Biochemist: The target is an acylphosphatase from Dothideomycetes: MTSKRISYTVKGEVQGVSFRYYTCKEARKVGVTGFVTNASDGTVQGEAQGDENAIEDFLHYLHKGPSAASVTGVEQSDMATKADENGFSQK

The starting binder is a nanobody, numbered sequentially along its chain: QVQLQESGGGLVQAGGSLRLSCVASGRTPDRSFEVWFRQAPGKERKFVAAILRKRRTYAESVKGRFTISRDNAKNTVHLQMNSLKPEDTAVYYCHSYAASYSDSYWGKGTQVTVSS

Predicted complex (target, then binder):
């Protein structure tokens, strides 16, 4: 299995709707490590690392979001992997 | 270079059905991550449905009424929309990610109008 790391930005009405909480829950379920944070521009941002299938499942969730969110787009970029990362955190 | 074209929109009465298609060129079908968004007049675009390999995900407002599917031989993604409501009125956009996830592409949209 080959690990892959992405940076991501979720646009829309995505802050104040428990997006970070449910993103951590989904990350654990699909098996990605990394983090999620609220950015000052109103977006939700972070990084995620896992195998290709896990990253794809994670991106799938980011488009949906929790029921209170209104996602208008998801941007992502490939980036270098990190060694020895555990867990998925809110920042 | 990926190019997306949506079709299948139109005017339909509430309770009716439409089938949208998104035809793509310039990408390998087995690595595509395809998403439908919609944008109602005066509103921001909102997630509708996504398909990746065999996994399908839906917005709660359309779950049970809409079905997303993919025909890899024709490089086409479909959105079957049943039990349509006036609130489904919007321009529907197809959005596709390249295999590397560094690039994404949008179609030009297709209008769906549901009359009461």
């Amino acid at each position: 299995m080959t690990s892959k790391r992405i940076s991501y930005t979720v646009k829309g009405e995505v802050q104040g709707v428990s997006f970070r909480y449910y993103t951590c829950k989904e990350a654990r379920k699909v098996g990605v490590t990394g983090f999620v944070t609220n950015a000052s521009d109103g977006t939700v941002q972070g990084e995620a690392q896992g195998d290709e299938n896990a990253i794809e499942d994670f991106l799938h969730y980011l488009h949906k979001g929790p029921s209170a969110a209104s996602v208008t787009g998801v941007e992502q970029s490939d980036m270098a992997t990190k060694a020895d990362e555990n867990g998925f955190s809110q920042k | 270079q990926v190019q997306l074209q949506e079709s299948g929109g139109g005017l339909v009465q509430a309770g009716g059905s439409l089938r949208l298609s998104c035809v793509a060129s310039g990408r390998t079908p087995d690595r595509s991550f395809e998403v439908w968004f919609r944008q109602a007049p005066g509103k921001e675009r909102k997630f509708v449905a996504a398909i990746l390999r065999k996994r399908r995900t839906y917005a709660e407002s359309v779950k049970g009424r809409f079905t997303i599917s993919r025909d890899n031989a024709k490089n086409t993604v479909h959105l079957q929309m049943n039990s349509l409501k006036p609130e489904d009125t919007a321009v529907y956009y197809c959005h596709s990610y390249a295999a590397s996830y560094s690039d994404s592409y949008w179609g030009k949209g297709t209008q769906v109008t549901v009359s009461s």

How does it sit?

Structural biologist: All the structures and binding effects here are computed, not measured. The nanobody covers a target helix and the neighboring strands. Its F33, V35, F37, F47 and Y97 gather around target H63, and F47 pairs backbones with target V71. Binder R31, R53 and R55 form salt bridges with target E52, E56 and D57 respectively, while binder E60 pairs with target K64.

Biochemist: Would F33Y+L52I+Y97R help or hurt the interaction?

Structural biologist: Hurt, the prediction says. Binder F33 in CDR1 and L52 in CDR2 normally rest on the target helix, and Y97 in CDR3 hydrogen-bonds to target H63 and the V74 backbone. The mutant has no reliable pose, so its contacts can't identify a culprit.

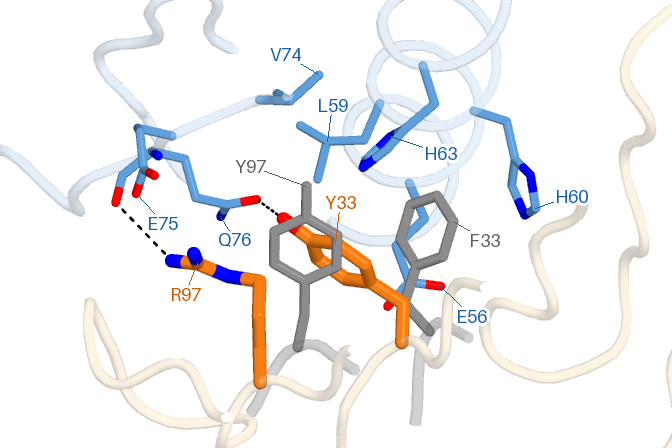
F33Y and Y97R near target H60, H63 and V74, with old side chains gray, new ones orange and target residues blue. These views use one predicted model apiece and draw its polar contacts as dashes; some don't hold up in repeat predictions, and the text doesn't count them.

Biochemist: Would replacing the best design so far with the R56T mutant improve our hit?

Structural biologist: No, it's predicted to be a lateral change. Either side chain at this CDR2 position only grazes target H60, so little seems at stake.

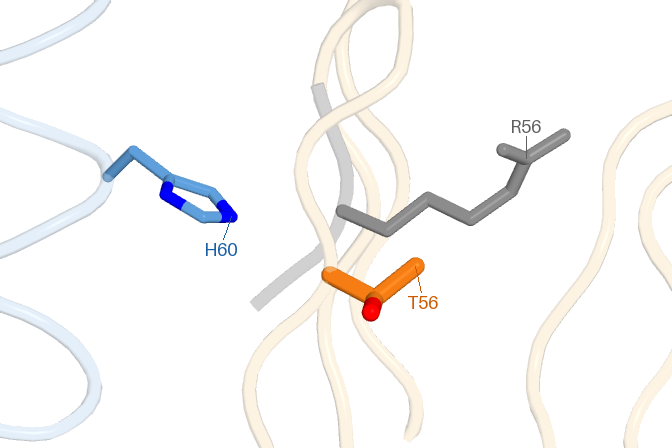
R56T beside target H60.

Biochemist: Does S102T hurt binding?

Structural biologist: No, predicted binding is essentially unchanged. This CDR3 serine skims target Q76, S77 and D78. Threonine settles against D78, but binder Y101 stops packing on target Q76, perhaps an even trade.

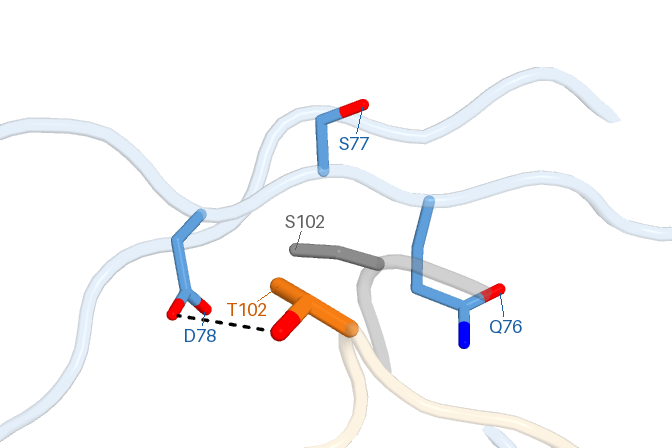
S102T beside target Q76, S77 and D78.

Biochemist: Does S102N make it a weaker binder?

Structural biologist: No, computed binding stays about level. Asparagine meets the same strand just as lightly. Binder A99 gains a backbone hydrogen bond to target K4, while Y101 lets go of target K4 and E56.

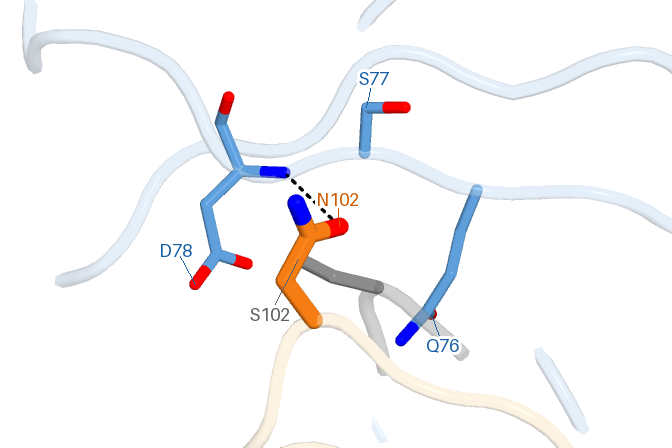
S102N beside target Q76, S77 and D78.

Biochemist: What is the net effect of R31N+R53H+T57R?

Structural biologist: A predicted net loss. The swaps remove the arginines pairing with target E52 and E56, and replace a threonine hydrogen-bonded to target H60 with a positive charge near target K64. Any of that could matter, but the new pose is too uncertain to tell.

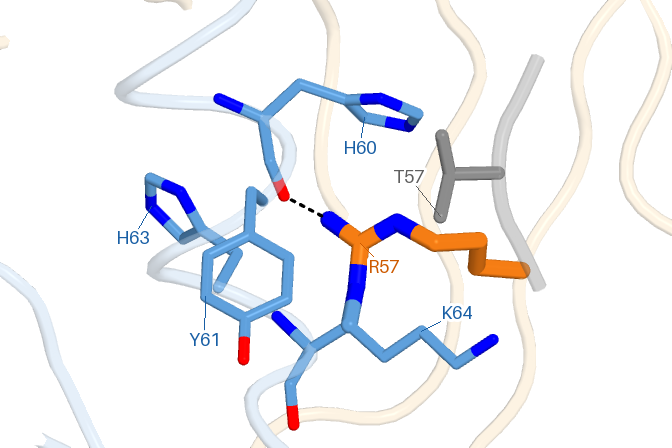
T57R near target H60, H63 and K64.

Biochemist: Would F33K+L52F+R55G help or hurt?

Structural biologist: Hurt, as modelled, again without a trustworthy pose. Lysine replaces the ring lying on target L59, H60 and H63, phenylalanine adds bulk by target E56, and glycine can't bridge to target D57. Their effects can't be separated.

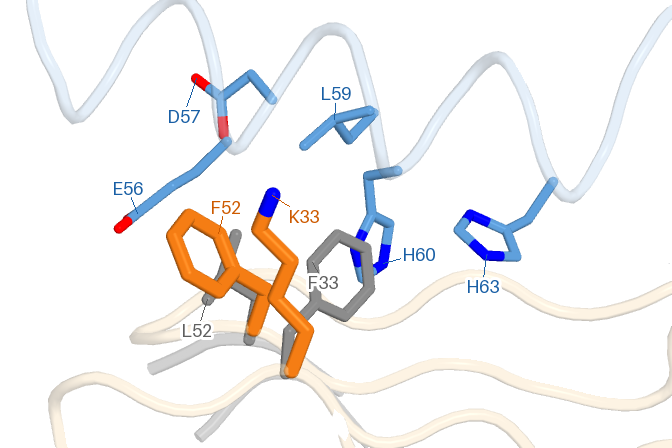
F33K and L52F laid onto the earlier design's pose, near target E56, L59, H60 and H63.

Biochemist: Would moving to L52N+R53K+R55Q improve our hit?

Structural biologist: No, the prediction is a sideways move. Both CDR2 salt bridges go: binder K53 finds no lasting partner, and Q55 merely leans on target H60. Binder N52 trades leucine's packing for a hydrogen bond to target D57, which may compensate. We still have the starting design.

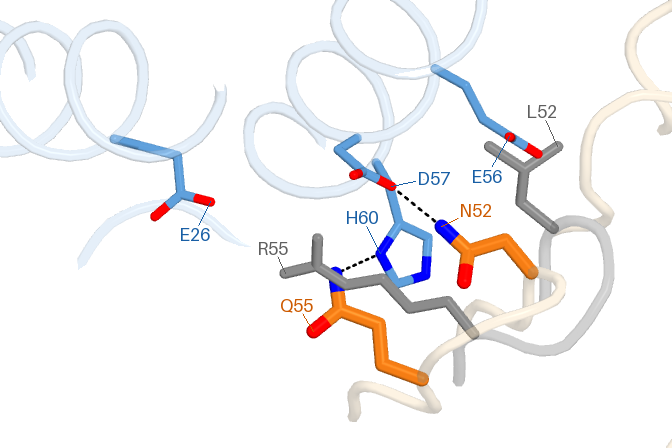
L52N and R55Q near target E56, D57 and H60.

Biochemist: Does L52E+R53S+Y101S hurt binding?

Structural biologist: Yes, it's expected to, and no dependable pose emerges. It puts an acid near target E56, removes that residue's arginine partner, and drops a CDR3 ring spanning target K4, E56, L59 and Q76. Repulsion and lost packing are both plausible.

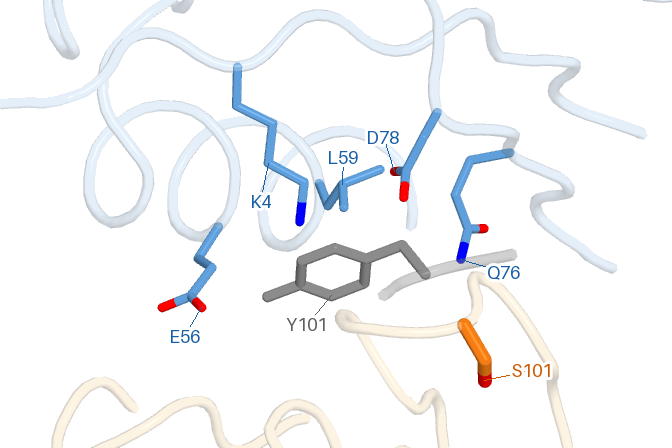
Y101S laid onto the earlier design's pose, near target K4, E56, L59 and Q76.

Biochemist: Does A99V make it a weaker binder?

Structural biologist: No, a far stronger one by prediction. The CDR3 alanine only brushes target K4. Valine packs against target K4, I55 and E56, and its backbone hydrogen-bonds to K4. Binder S100 and S102 gain hydrogen bonds to target E52 and K4 respectively, though Y101 loses contacts. The branched side chain probably fills space between helix and strand and seats the loop. This becomes the best design so far.

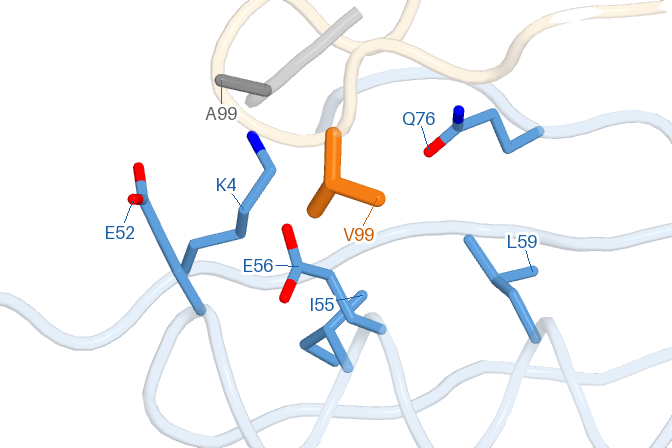
A99V near target K4, I55 and E56, with the old binder laid onto the new pose.

Biochemist: What is the net effect of adding L52R+R55N+S100H?

Structural biologist: A large predicted loss. Binder R52 gains salt bridges to target E56 and D57, but binder R53 loses its own to those same acids. N55 gives up arginine's bridge, which in the A99V design goes to target E26, and H100 keeps the hydrogen bond to target E52. The neighboring arginines may compete, though no swap is isolated.

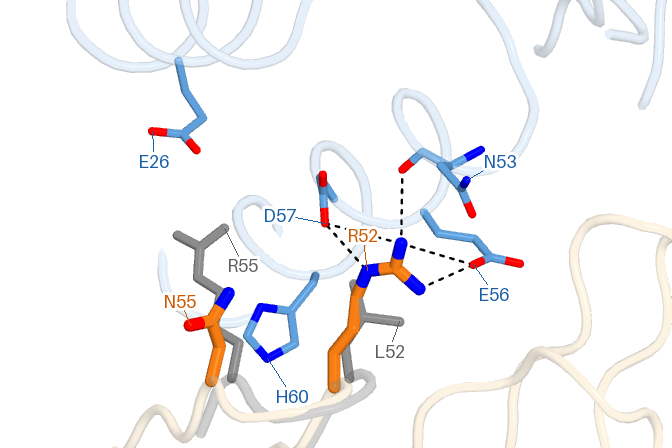
L52R and R55N near target E26, E56, D57 and H60.

Biochemist: Would R55K+R56T+S100R help or hurt?

Structural biologist: Help, according to the prediction. Binder R100 packs on target E52 and turns serine's hydrogen bond into a salt bridge. K55 pairs with target D57 rather than E26, and position 56 has no stable contact either way. Better charge matching along the acidic helix is a plausible reason, but the credit stays with the set. All three join V99 in the best design so far.

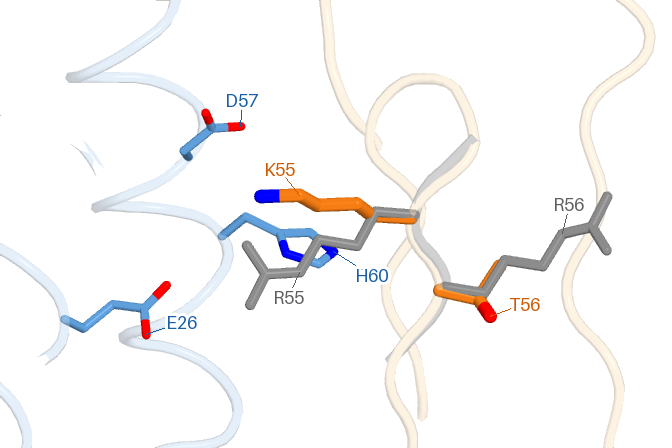
R55K and R56T near target E26, D57 and H60.

Biochemist: Would going on to K55G+Y58M+R100K improve our hit?

Structural biologist: No, it's a major predicted setback. Glycine loses the bridge to target D57, and K100 touches target E52 without bridging to it. Methionine loses CDR2 tyrosine's faint contact with target K64. The backbone pairing of binder F47 with target V71 also goes, suggesting a wider disturbance.

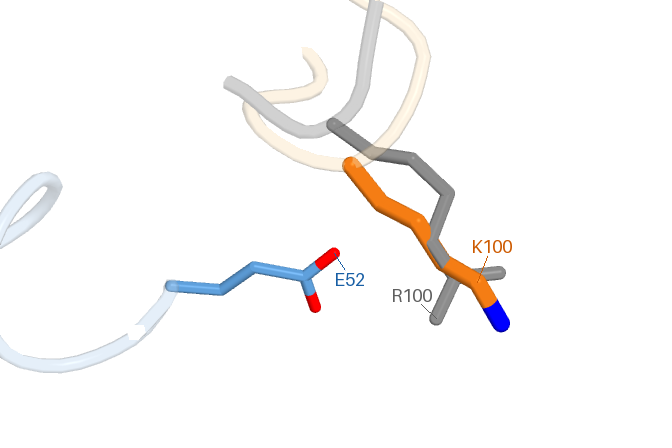
R100K beside target E52.

Biochemist: Does A50W+L52N+S102D hurt binding?

Structural biologist: Yes, badly, as computed. In CDR2, tryptophan reaches target L59, H60 and H63, which alanine hardly approaches, but binder F33 loses H60, perhaps crowded out. N52 trades packing for a hydrogen bond to target E56. Binder D102 loses serine's bond to target K4 and sits close to target D78, where like charges probably repel.

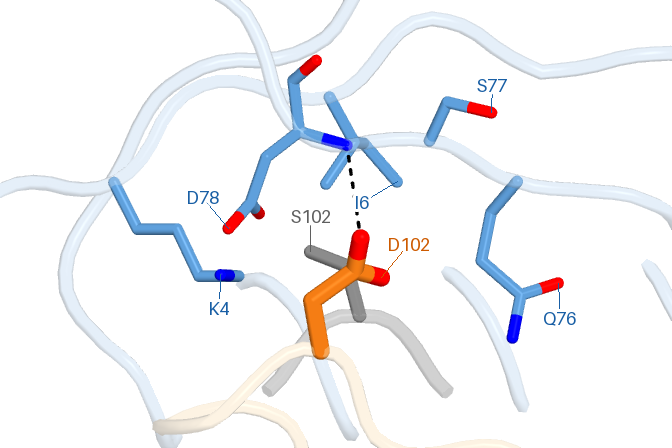
S102D near target K4, Q76 and D78.

Biochemist: Does S104A make it a weaker binder?

Structural biologist: Yes, predicted weaker. Neither residue at this CDR3 position keeps hold of the target. Binder S102 stops packing on target D78, but the contacts don't really explain the result.

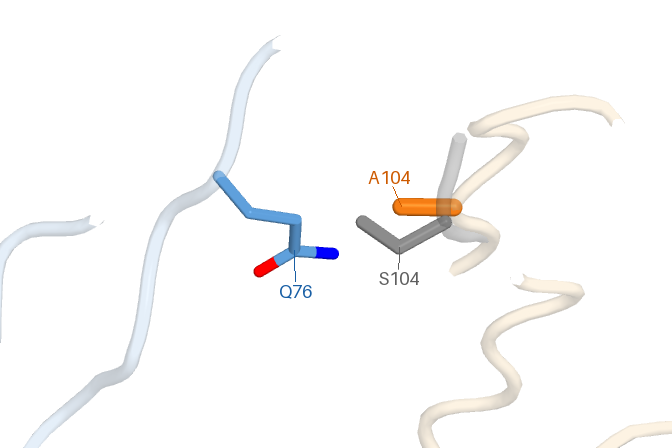
S104A with target Q76.

Biochemist: What is the net effect of F33W+I51F+Y58F?

Structural biologist: A heavy net loss in predicted binding. Where phenylalanine covers target L59, H60 and H63, binder W33 keeps only L59. Positions 51 and 58 in CDR2 remain marginal contacts. The larger ring may fit poorly, but the other swaps could also distort the loop.

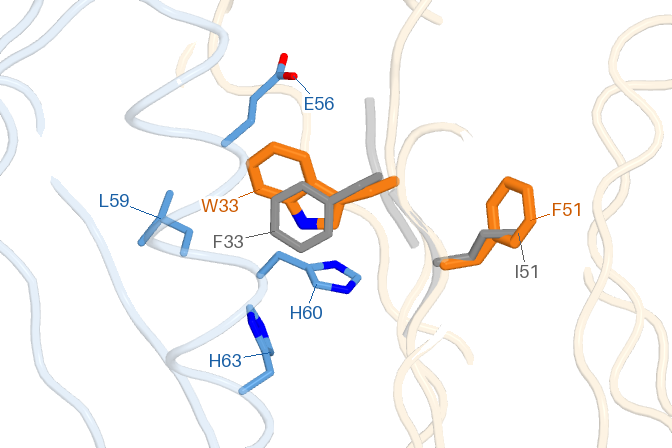
F33W and I51F near target L59, H60 and H63.

Biochemist: Would S102N help or hurt on the current design?

Structural biologist: Hurt, in the model. Serine now hydrogen-bonds to target K4 and D78, whereas asparagine only packs on D78. The same swap was neutral in the starting design, probably because serine had no such bonds to lose.

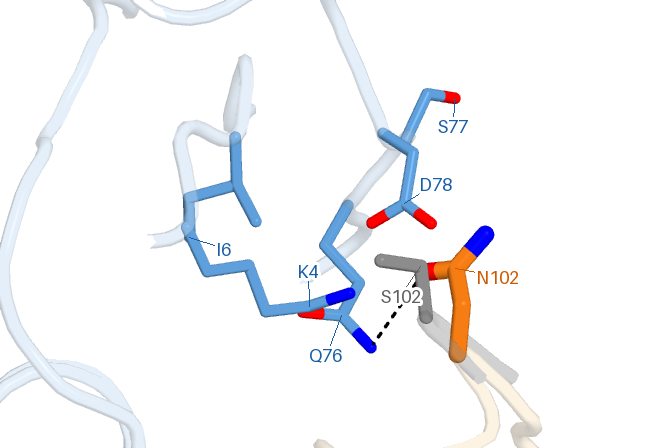
S102N near target K4, Q76 and D78.

Biochemist: Would taking Y97L improve our hit?

Structural biologist: No, a predicted setback. Tyrosine lies against target H63 and hydrogen-bonds to it and to the V74 backbone. Leucine, shorter and lacking a hydroxyl, scarcely reaches target H63 and Q76. Both ring and hydroxyl seem useful here.

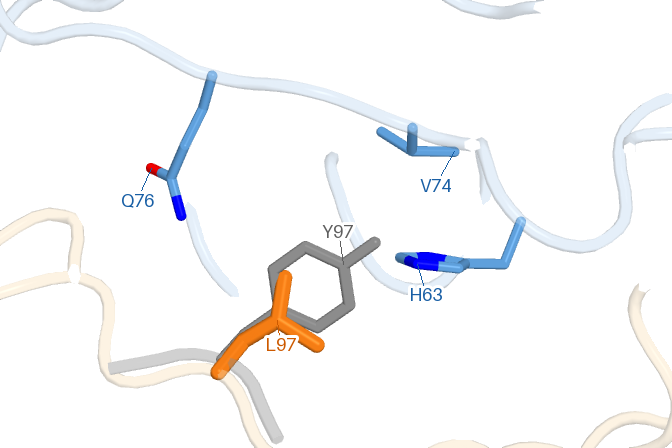
Y97L near target H63, V74 and Q76.

Biochemist: Does T57D hurt binding?

Structural biologist: Yes, predicted binding falls. The CDR2 threonine packs on target H60. Aspartate keeps that and touches target K64, but forms no salt bridge. Burying an unpaired charge might be costly, though the contacts don't settle it.

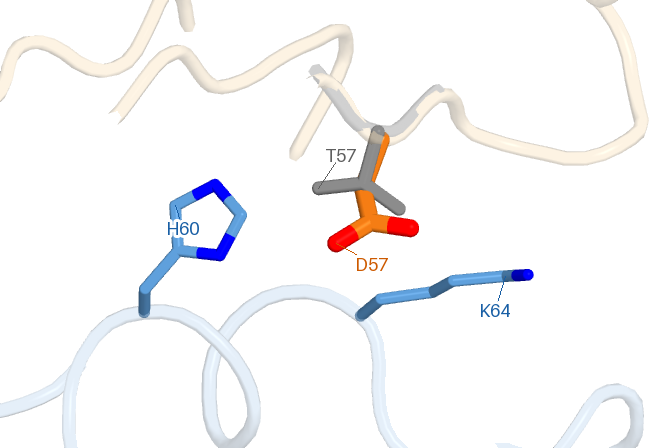
T57D beside target H60 and K64.

Biochemist: Which design is best overall?

Structural biologist: The one carrying R55K+R56T+A99V+S100R. It has a confidently modelled interface and is predicted to bind far better than the start: QVQLQESGGGLVQAGGSLRLSCVASGRTPDRSFEVWFRQAPGKERKFVAAILRKKTTYAESVKGRFTISRDNAKNTVHLQMNSLKPEDTAVYYCHSYAVRYSDSYWGKGTQVTVSS

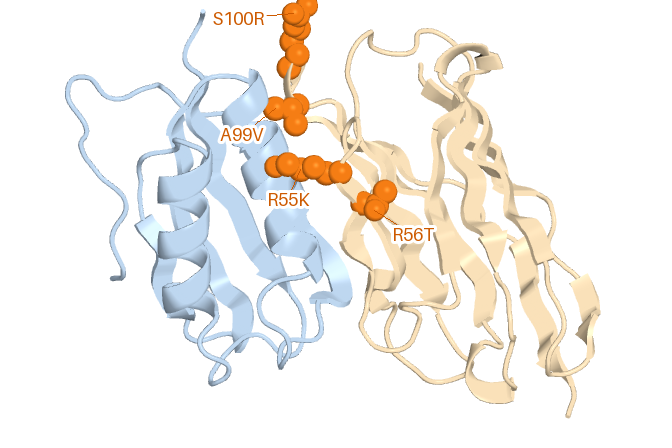
The final complex, with the target pale blue, the binder pale orange and side chains differing from the start as orange spheres.

Biochemist: So what does this target want from a binder?

Structural biologist: The predictions favor an aromatic and hydrophobic patch around target H63: binder F33, V35, F37, F47 and Y97, with the tyrosine's hydrogen bonds and the backbone pairing to target V71 intact. They favor a compact, branched hydrophobe at binder 99, against target K4, I55 and E56, which gives the clearest single gain. Once CDR3 sits that way, they prefer serine at 102, linking target K4 and D78.

Around that core, they favor complementary charge: binder R31, R53, K55 and R100 facing target E52, E56 and D57, and binder E60 facing target K64. Position 56 on the binder appears tolerant.

They argue against leucine at binder 97, aspartate at 57 and alanine at 104. More tentatively, since these swaps come only in groups, avoid extra bulk at 33 or 50, a charge at 52, glycine at 55 and an acid beside target D78.